User: The target is the small subunit of exodeoxyribonuclease 7 from Bacteria division WOR-3. What site does this 94-residue minibinder cover?

Target sequence: MMKKTDRPDAPVDFEAALAELEGIVKQLEGGKPGLDESLRLFERGVELARKCKERLDAAELRVAKLVKDRDDLFREEPAADEE

Starting binder: SDSLEEKVRKARERLDKIEASGEDGPEELREALLELIDVLSELEEESDDEPLSELFEIASSFLRRPERTTKRLIIIVIRFFILAVRFIVRRRRQ

In silico complex, binder last:
């Protein structure tokens, strides 16, 4: 029935990291944090961005062929064929 | 320094255009990343700041694979990069 392995849910970790990064961005955009808190938020934000990049890279390496095939459909010329 | 602030401003304007217009996004997101990478490269030459090097690597990675990265992630990352670069530029002016 289930074909999944016993590994953790990687997509959940990615969404949590992205949500936390967005929260940091909103705090910094609001201008409320002082210097020390801003530095901590920037450091955390860099870490989160790196985690998102690393997880995306790992996923893309596993399915890069399939993603590339679907992206070729995106490259179609709808504007040239607008009729 | 005035050149850096203008590049950051242009990157912000591109992001605002993407968010307001609902345009396709990949080309405008690429241009915004290129402007931020240019700023990060110039800042990195002036100092050995490890967070700057990390930001440069991350931005460069997203530039190579924009069509495989969700639009939401790229926009949030660009927003974060703009804030980080502005913070660094302002500190160097003082």
């Amino acid at each position: 029935m289930m074909k999944k392995t016993d590994r953790p849910d990687a997509p959940v970790d990615f969404e949590a990291a992205l949500a936390e990064l967005e929260g940091i961005v909103k705090q910094l955009e609001g201008g409320k944090p002082g210097l020390d808190e801003s530095l901590r938020l920037f450091e955390r934000g860099v870490e989160l961005a790196r985690k998102c990049k690393e997880r995306l890279d790992a996923a893309e390496l596993r399915v890069a062929k399939l993603v590339k095939d679907r992206d070729d459909l995106f490259r179609e010329e709808p504007a040239a064929d607008e009729e | 320094s005035d050149s850096l602030e203008e590049k950051v401003r242009k990157a912000r304007e591109r992001l605002d255009k993407i968010e307001a217009s609902g345009e396709d996004g990949p080309e405008e997101l690429r241009e915004a990343l290129l402007e931020l990478i240019d700023v990060l490269s110039e800042l990195e030459e002036e100092s050995d700041d490890e967070p700057l090097s990390e930001l440069f690597e991350i931005a460069s990675s997203f530039l190579r694979r924009p069509e495989r990265t969700t639009k939401r992630l790229i926009i949030i990352v660009i927003r974060f990069f703009i804030l980080a670069v502005r913070f660094i530029v302002r500190r160097r002016r003082q």

Reply: A mostly helical surface, where hydrophobic target residues such as L18, L21, V25, F42 and V46 are bordered by charged E22, E29, R50 and E60. The binder meets it mainly with helices 3 and 4. All structures and outcomes here are computed, not measured.

Each variant is built from and compared with the reference, the best design so far. Swaps and residues are the binder's unless marked as the target's.

User: Is E54K+R79E+F80I an upgrade over the starting design?

Reply: No, it's a large predicted downgrade. In the reference, E54 and R79 form salt bridges with target R50 and E29, while F80 sits in the hydrophobic centre. The variant has no reliable pose; charge repulsion and the missing ring could both contribute.

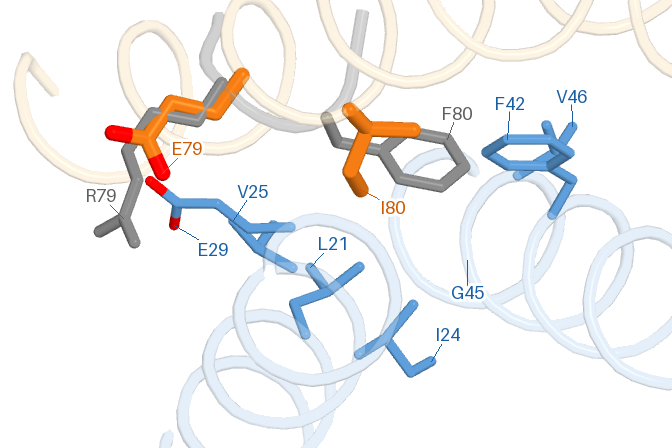
F80I and R79E near target V25, E29 and F42, with old side chains gray, new ones orange and target residues blue. Only one of the repeated predictions is pictured each time, with dashes for its possible hydrogen bonds; only those that persist from model to model count as bonds in the text.

User: Does V77A+F80R reduce binding?

Reply: Yes, predicted binding falls sharply, and the binder's placement becomes uncertain. V77 only grazes target L21, whereas F80 contacts target L21, V25, F42, G45 and V46. Burying a charge there is probably costly.

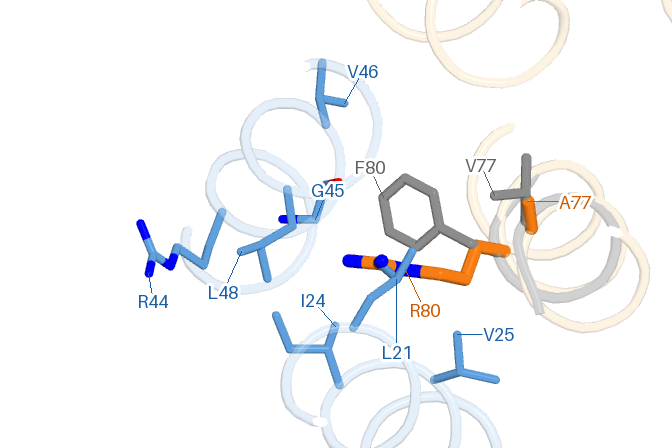
F80R and V77A, overlaid on the reference pose, near target L21, V25 and V46.

User: Is E54K+F80L bad news for binding?

Reply: Yes, it's predicted to be very bad news. K54 loses the bridge to target R50. L80 still reaches target F42, G45 and V46 but not L21 or V25, suggesting leucine is too small to span the site.

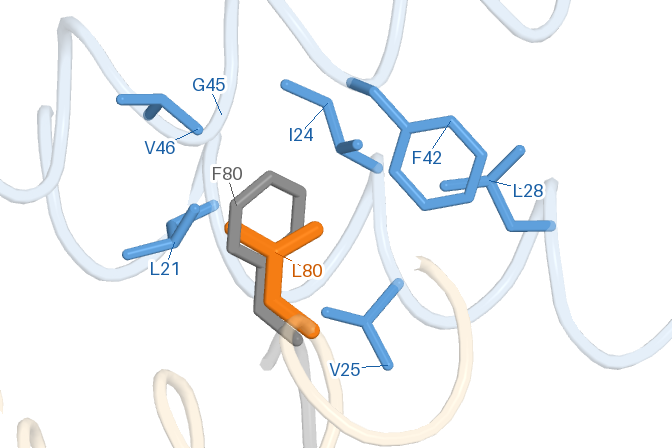
F80L among target L21, V25, F42 and V46.

User: Is E54W+I76V+L83N an upgrade?

Reply: No, it's a predicted downgrade. V76 keeps its neighbours, but W54 gives up the bridge to target R50. N83, on helix 4, retains target L28 while losing V25, E29 and F42, and L55 leaves target V46.

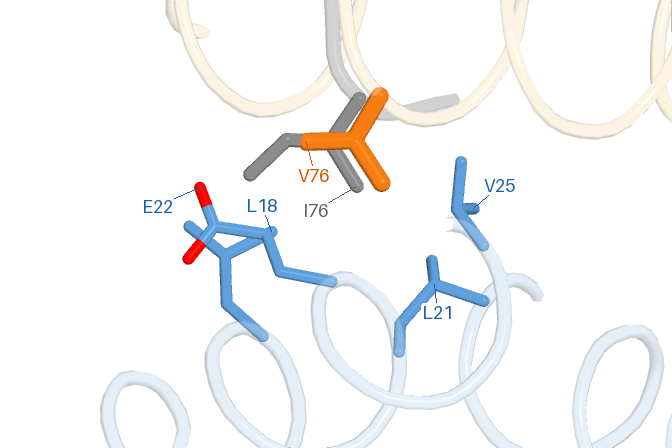
I76V beside target L18, L21 and E22.

User: Does R72E+F80I reduce binding?

Reply: Yes, modelled binding drops steeply, with no dependable pose. R72 on helix 4 pairs with target E15 and E22, which would probably repel a glutamate. Its effect can't be separated from losing the F80 ring.

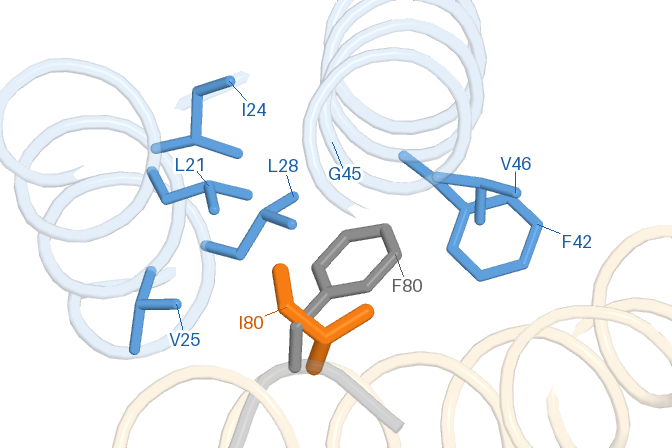
F80I among target L21, V25, F42 and V46.

User: Is R68H+F80Y bad news?

Reply: Yes, predicted binding is weaker. Loop residue H68 stays against target E60. Y80 keeps the ring's contacts and adds hydrogen bonds to the backbone of target F42 and V46, which may not repay the cost of burying a hydroxyl.

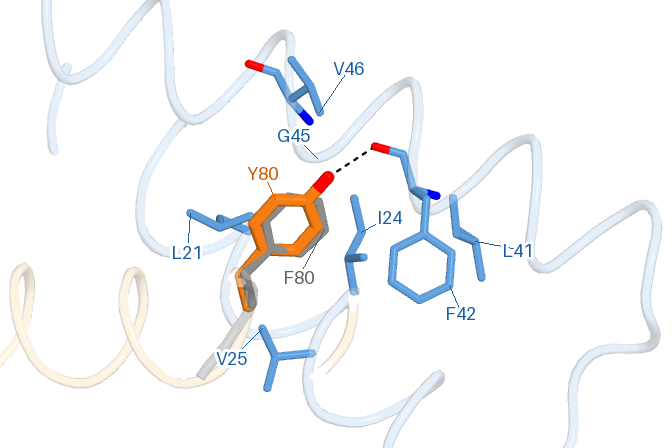
F80Y beside target F42, G45 and V46.

User: Is T69V+L73T an upgrade?

Reply: Yes, it's a predicted upgrade and becomes the reference. V69, in the loop, keeps touching target L56, plausibly a better match without a hydroxyl. The smaller T73 on helix 4 holds target F14 and L18 but releases C52. F62 picks up that cysteine and F80 gains target I24, so the helices may settle closer.

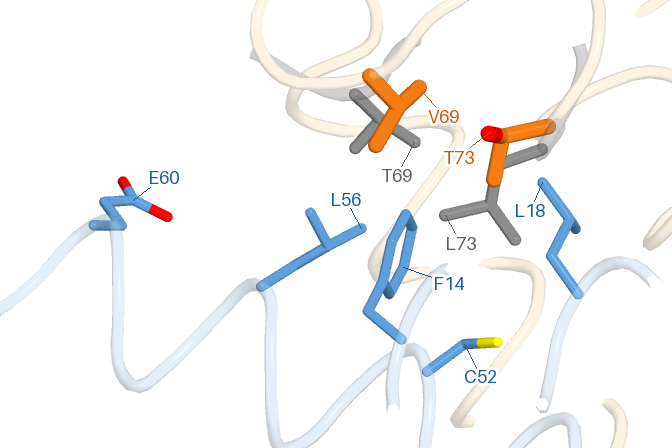
L73T and T69V near target F14, L18, C52 and L56.

User: Does L55V+I58Q reduce binding?

Reply: Yes, predicted binding is far weaker, and no clear pose emerges. On the reference's helix 3, L55 meets target V46, and I58 lies along target A49, R50 and K53. Shortening one and making the other polar probably undermines that packing.

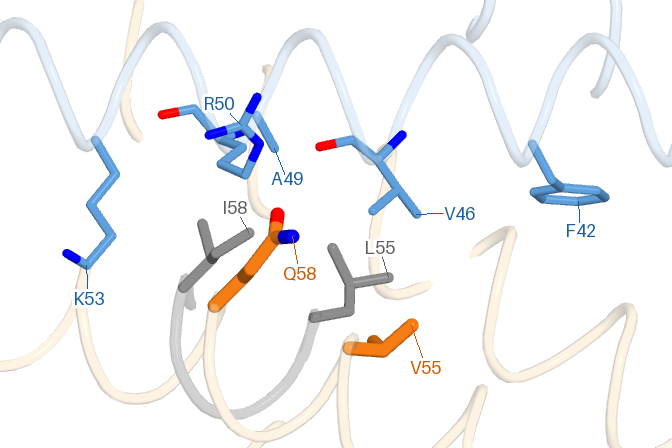
I58Q and L55V facing target V46, A49, R50 and K53.

User: Is R65K+T73A+V77I bad news?

Reply: No, it's predicted to be neither good nor bad, so the reference stays. K65 preserves a loop salt bridge to target E60, A73 still touches target F14 and L18, and I77 remains peripheral. New bridges from R68 to target D57 and E60 may offset lost contacts with target I24 and S38.

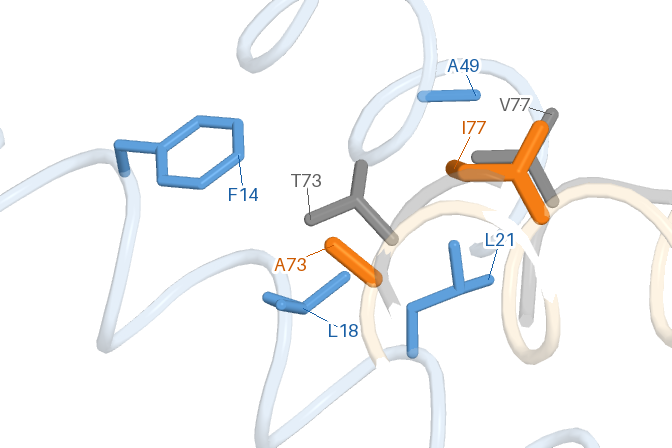
T73A and V77I near target F14, L18, L21 and A49.

User: Is I76W+R91V an upgrade?

Reply: No, it's a major computed downgrade. W76 trades target L21 for V25 and hydrogen-bonds to target E22, while position 91 stays marginal. F62 loses target K53 and L83 loses target L28, suggesting the bulky ring disturbs the fit.

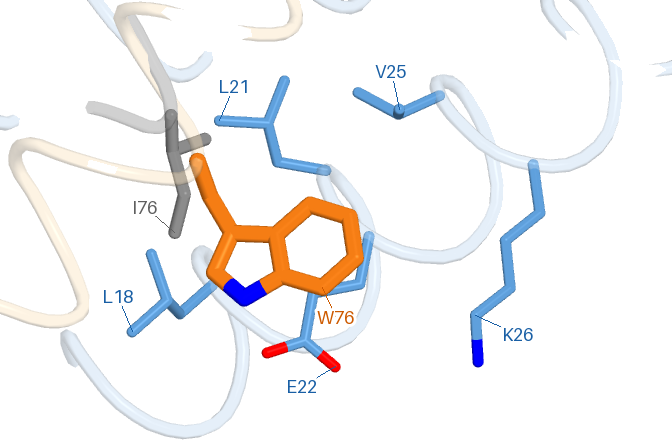
I76W beside target L18, L21, E22 and V25.

User: Does E54D+V77K reduce binding?

Reply: Yes, greatly in the prediction, which finds no trustworthy pose. Aspartate shortens the partner of target R50, and lysine puts a charge near hydrophobic target L21. Even a position with little contact may need to stay nonpolar.

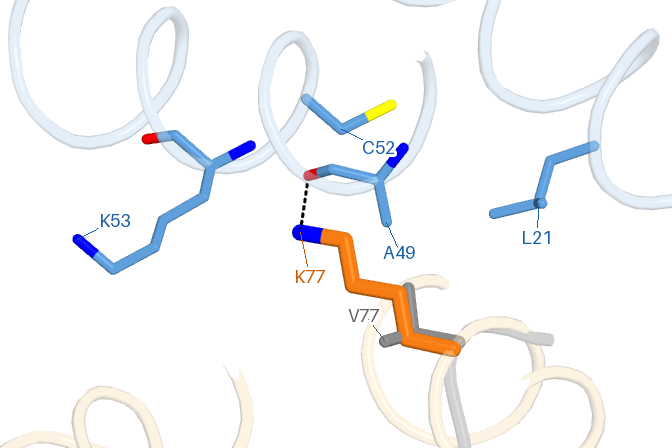
V77K near target L21, A49 and C52.

User: Is R12H+R72N+I76R bad news?

Reply: Yes, very bad news for predicted binding, and the pose is unresolved. The swaps remove the arginines that pair with target E29 (from helix 1) and E22. They also put a charge where I76 meets target L18 and L21; any of these could hurt.

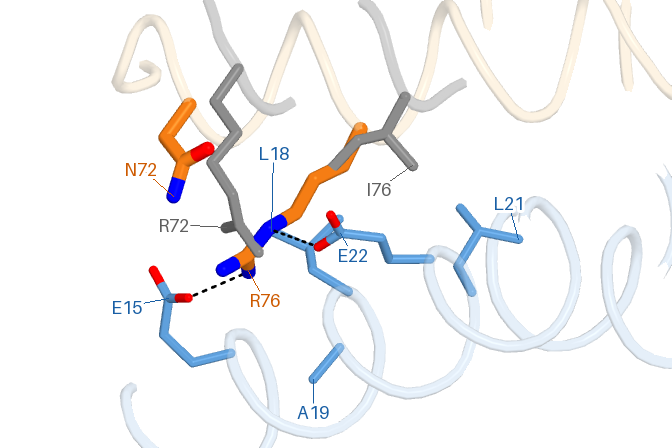
I76R and R72N near target E15, L18, L21 and E22.

User: Is R79F+F87M an upgrade?

Reply: No, it's a steep predicted downgrade, without a settled pose. Phenylalanine cannot replace R79's bridge to target E29, and flexible methionine may fit less well where F87 covers target L35, S38 and L39.

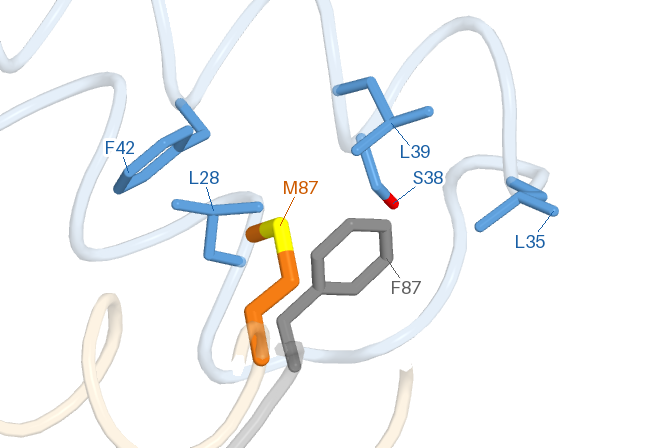
F87M near target L35, S38, L39 and F42.

User: Does R65N+R68M+T73V reduce binding?

Reply: Yes, it's expected to. V73 keeps the same neighbours, but N65 loses the bridge to target E60, and M68 shifts to target A59. Contacts with target I24, S38 and C52 also disappear. The loop may benefit from positive charge.

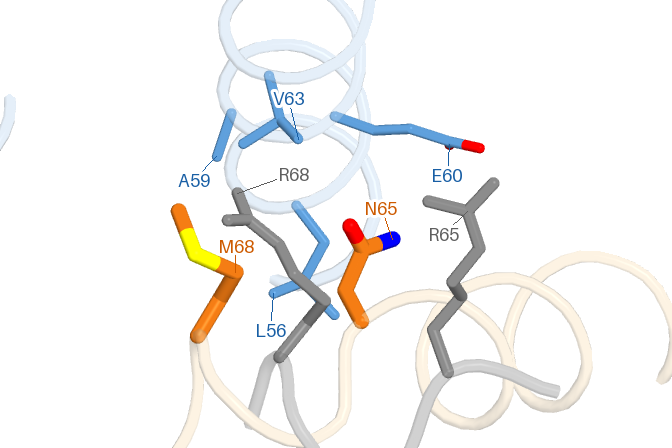
R68M and R65N near target A59 and E60.

User: Is E54D+I76T bad news?

Reply: Yes, modelled binding is worse. Yet D54 keeps the bridge to target R50, and T76 keeps target L18, L21 and E22, adding a hydrogen bond to the last. The contacts don't explain the decline.

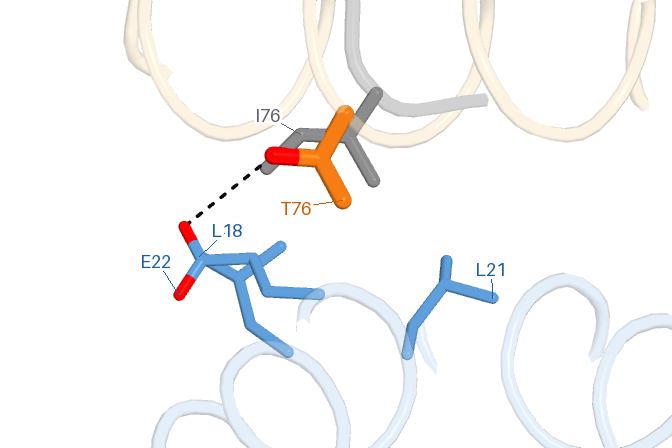
I76T beside target L18, L21 and E22.

User: Is E54L+R79L an upgrade?

Reply: No, it's a large predicted step down. The leucines touch target V46 and V25, but the bridges to target R50 and E29 are gone, and F62 loses target C52 and K53. Hydrophobic contact seems a poor substitute for these charge pairs.

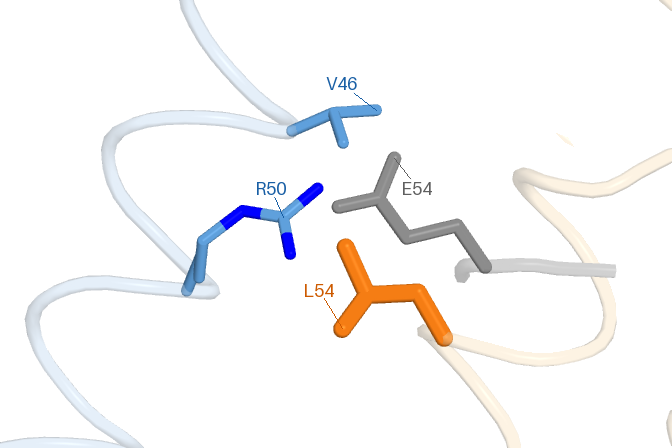
E54L beside target V46 and R50.

User: Does I76F+R79L+F87Q reduce binding?

Reply: Yes, computed binding falls heavily, leaving the placement in doubt. Possible causes are crowding near target L18 and L21, the missing partner for target E29, and a polar group facing target L35 and L39.

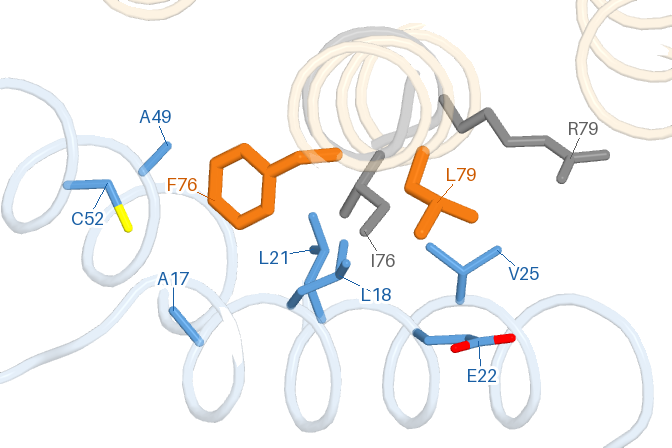
I76F and R79L near target L18, L21, E22 and V25.

User: Is E50S+I76T+F87L bad news?

Reply: No, it's good news for predicted binding, and this becomes the reference. Loop position 50 has no lasting target contact before or after, and T76 keeps isoleucine's neighbours. L87 exchanges target L35 for F42, while R91 now rests against target L39. The end of helix 4 may fit better, though no swap is tested alone.

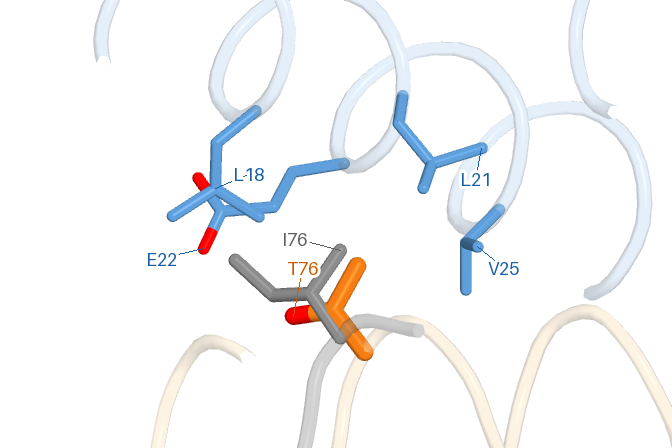
I76T beside target L18, L21, E22 and V25.

User: Which design is best overall?

Reply: The one carrying E50S+T69V+L73T+I76T+F87L, which has a confidently modelled interface and is predicted to bind far better than the start.

Final binder: SDSLEEKVRKARERLDKIEASGEDGPEELREALLELIDVLSELEEESDDSPLSELFEIASSFLRRPERVTKRTIITVIRFFILAVRLIVRRRRQ

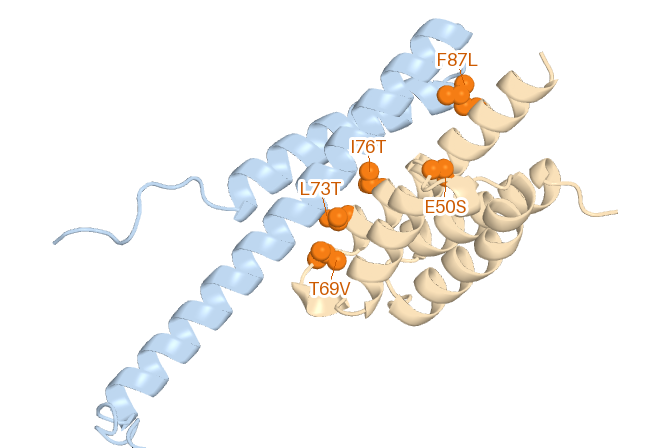
The whole final complex, with the target pale blue, the binder pale orange and side chains changed from the start as orange spheres.

User: What does this target want from a binder?

Reply: The predictions favor a hydrophobic centre with complementary charges around it, though the swaps come in groups, so each position's preference is an inference. F80 spans the centre, and every variant replacing it fares worse. L55, I58 and F62 add nonpolar packing from helix 3, supported by V69 in the loop and L83 on helix 4. The best design has compact threonines at 73 and 76, and leucine at 87.

At the rim, the predictions favor E54 opposite target R50, R72 and R79 opposite target E22 and E29, and positive charge at 65 or 68 near target E60. They disfavor removing or reversing those charges, bulky residues at 76, polar ones at 58 or 83, and positive charge at 76, 77 or 80.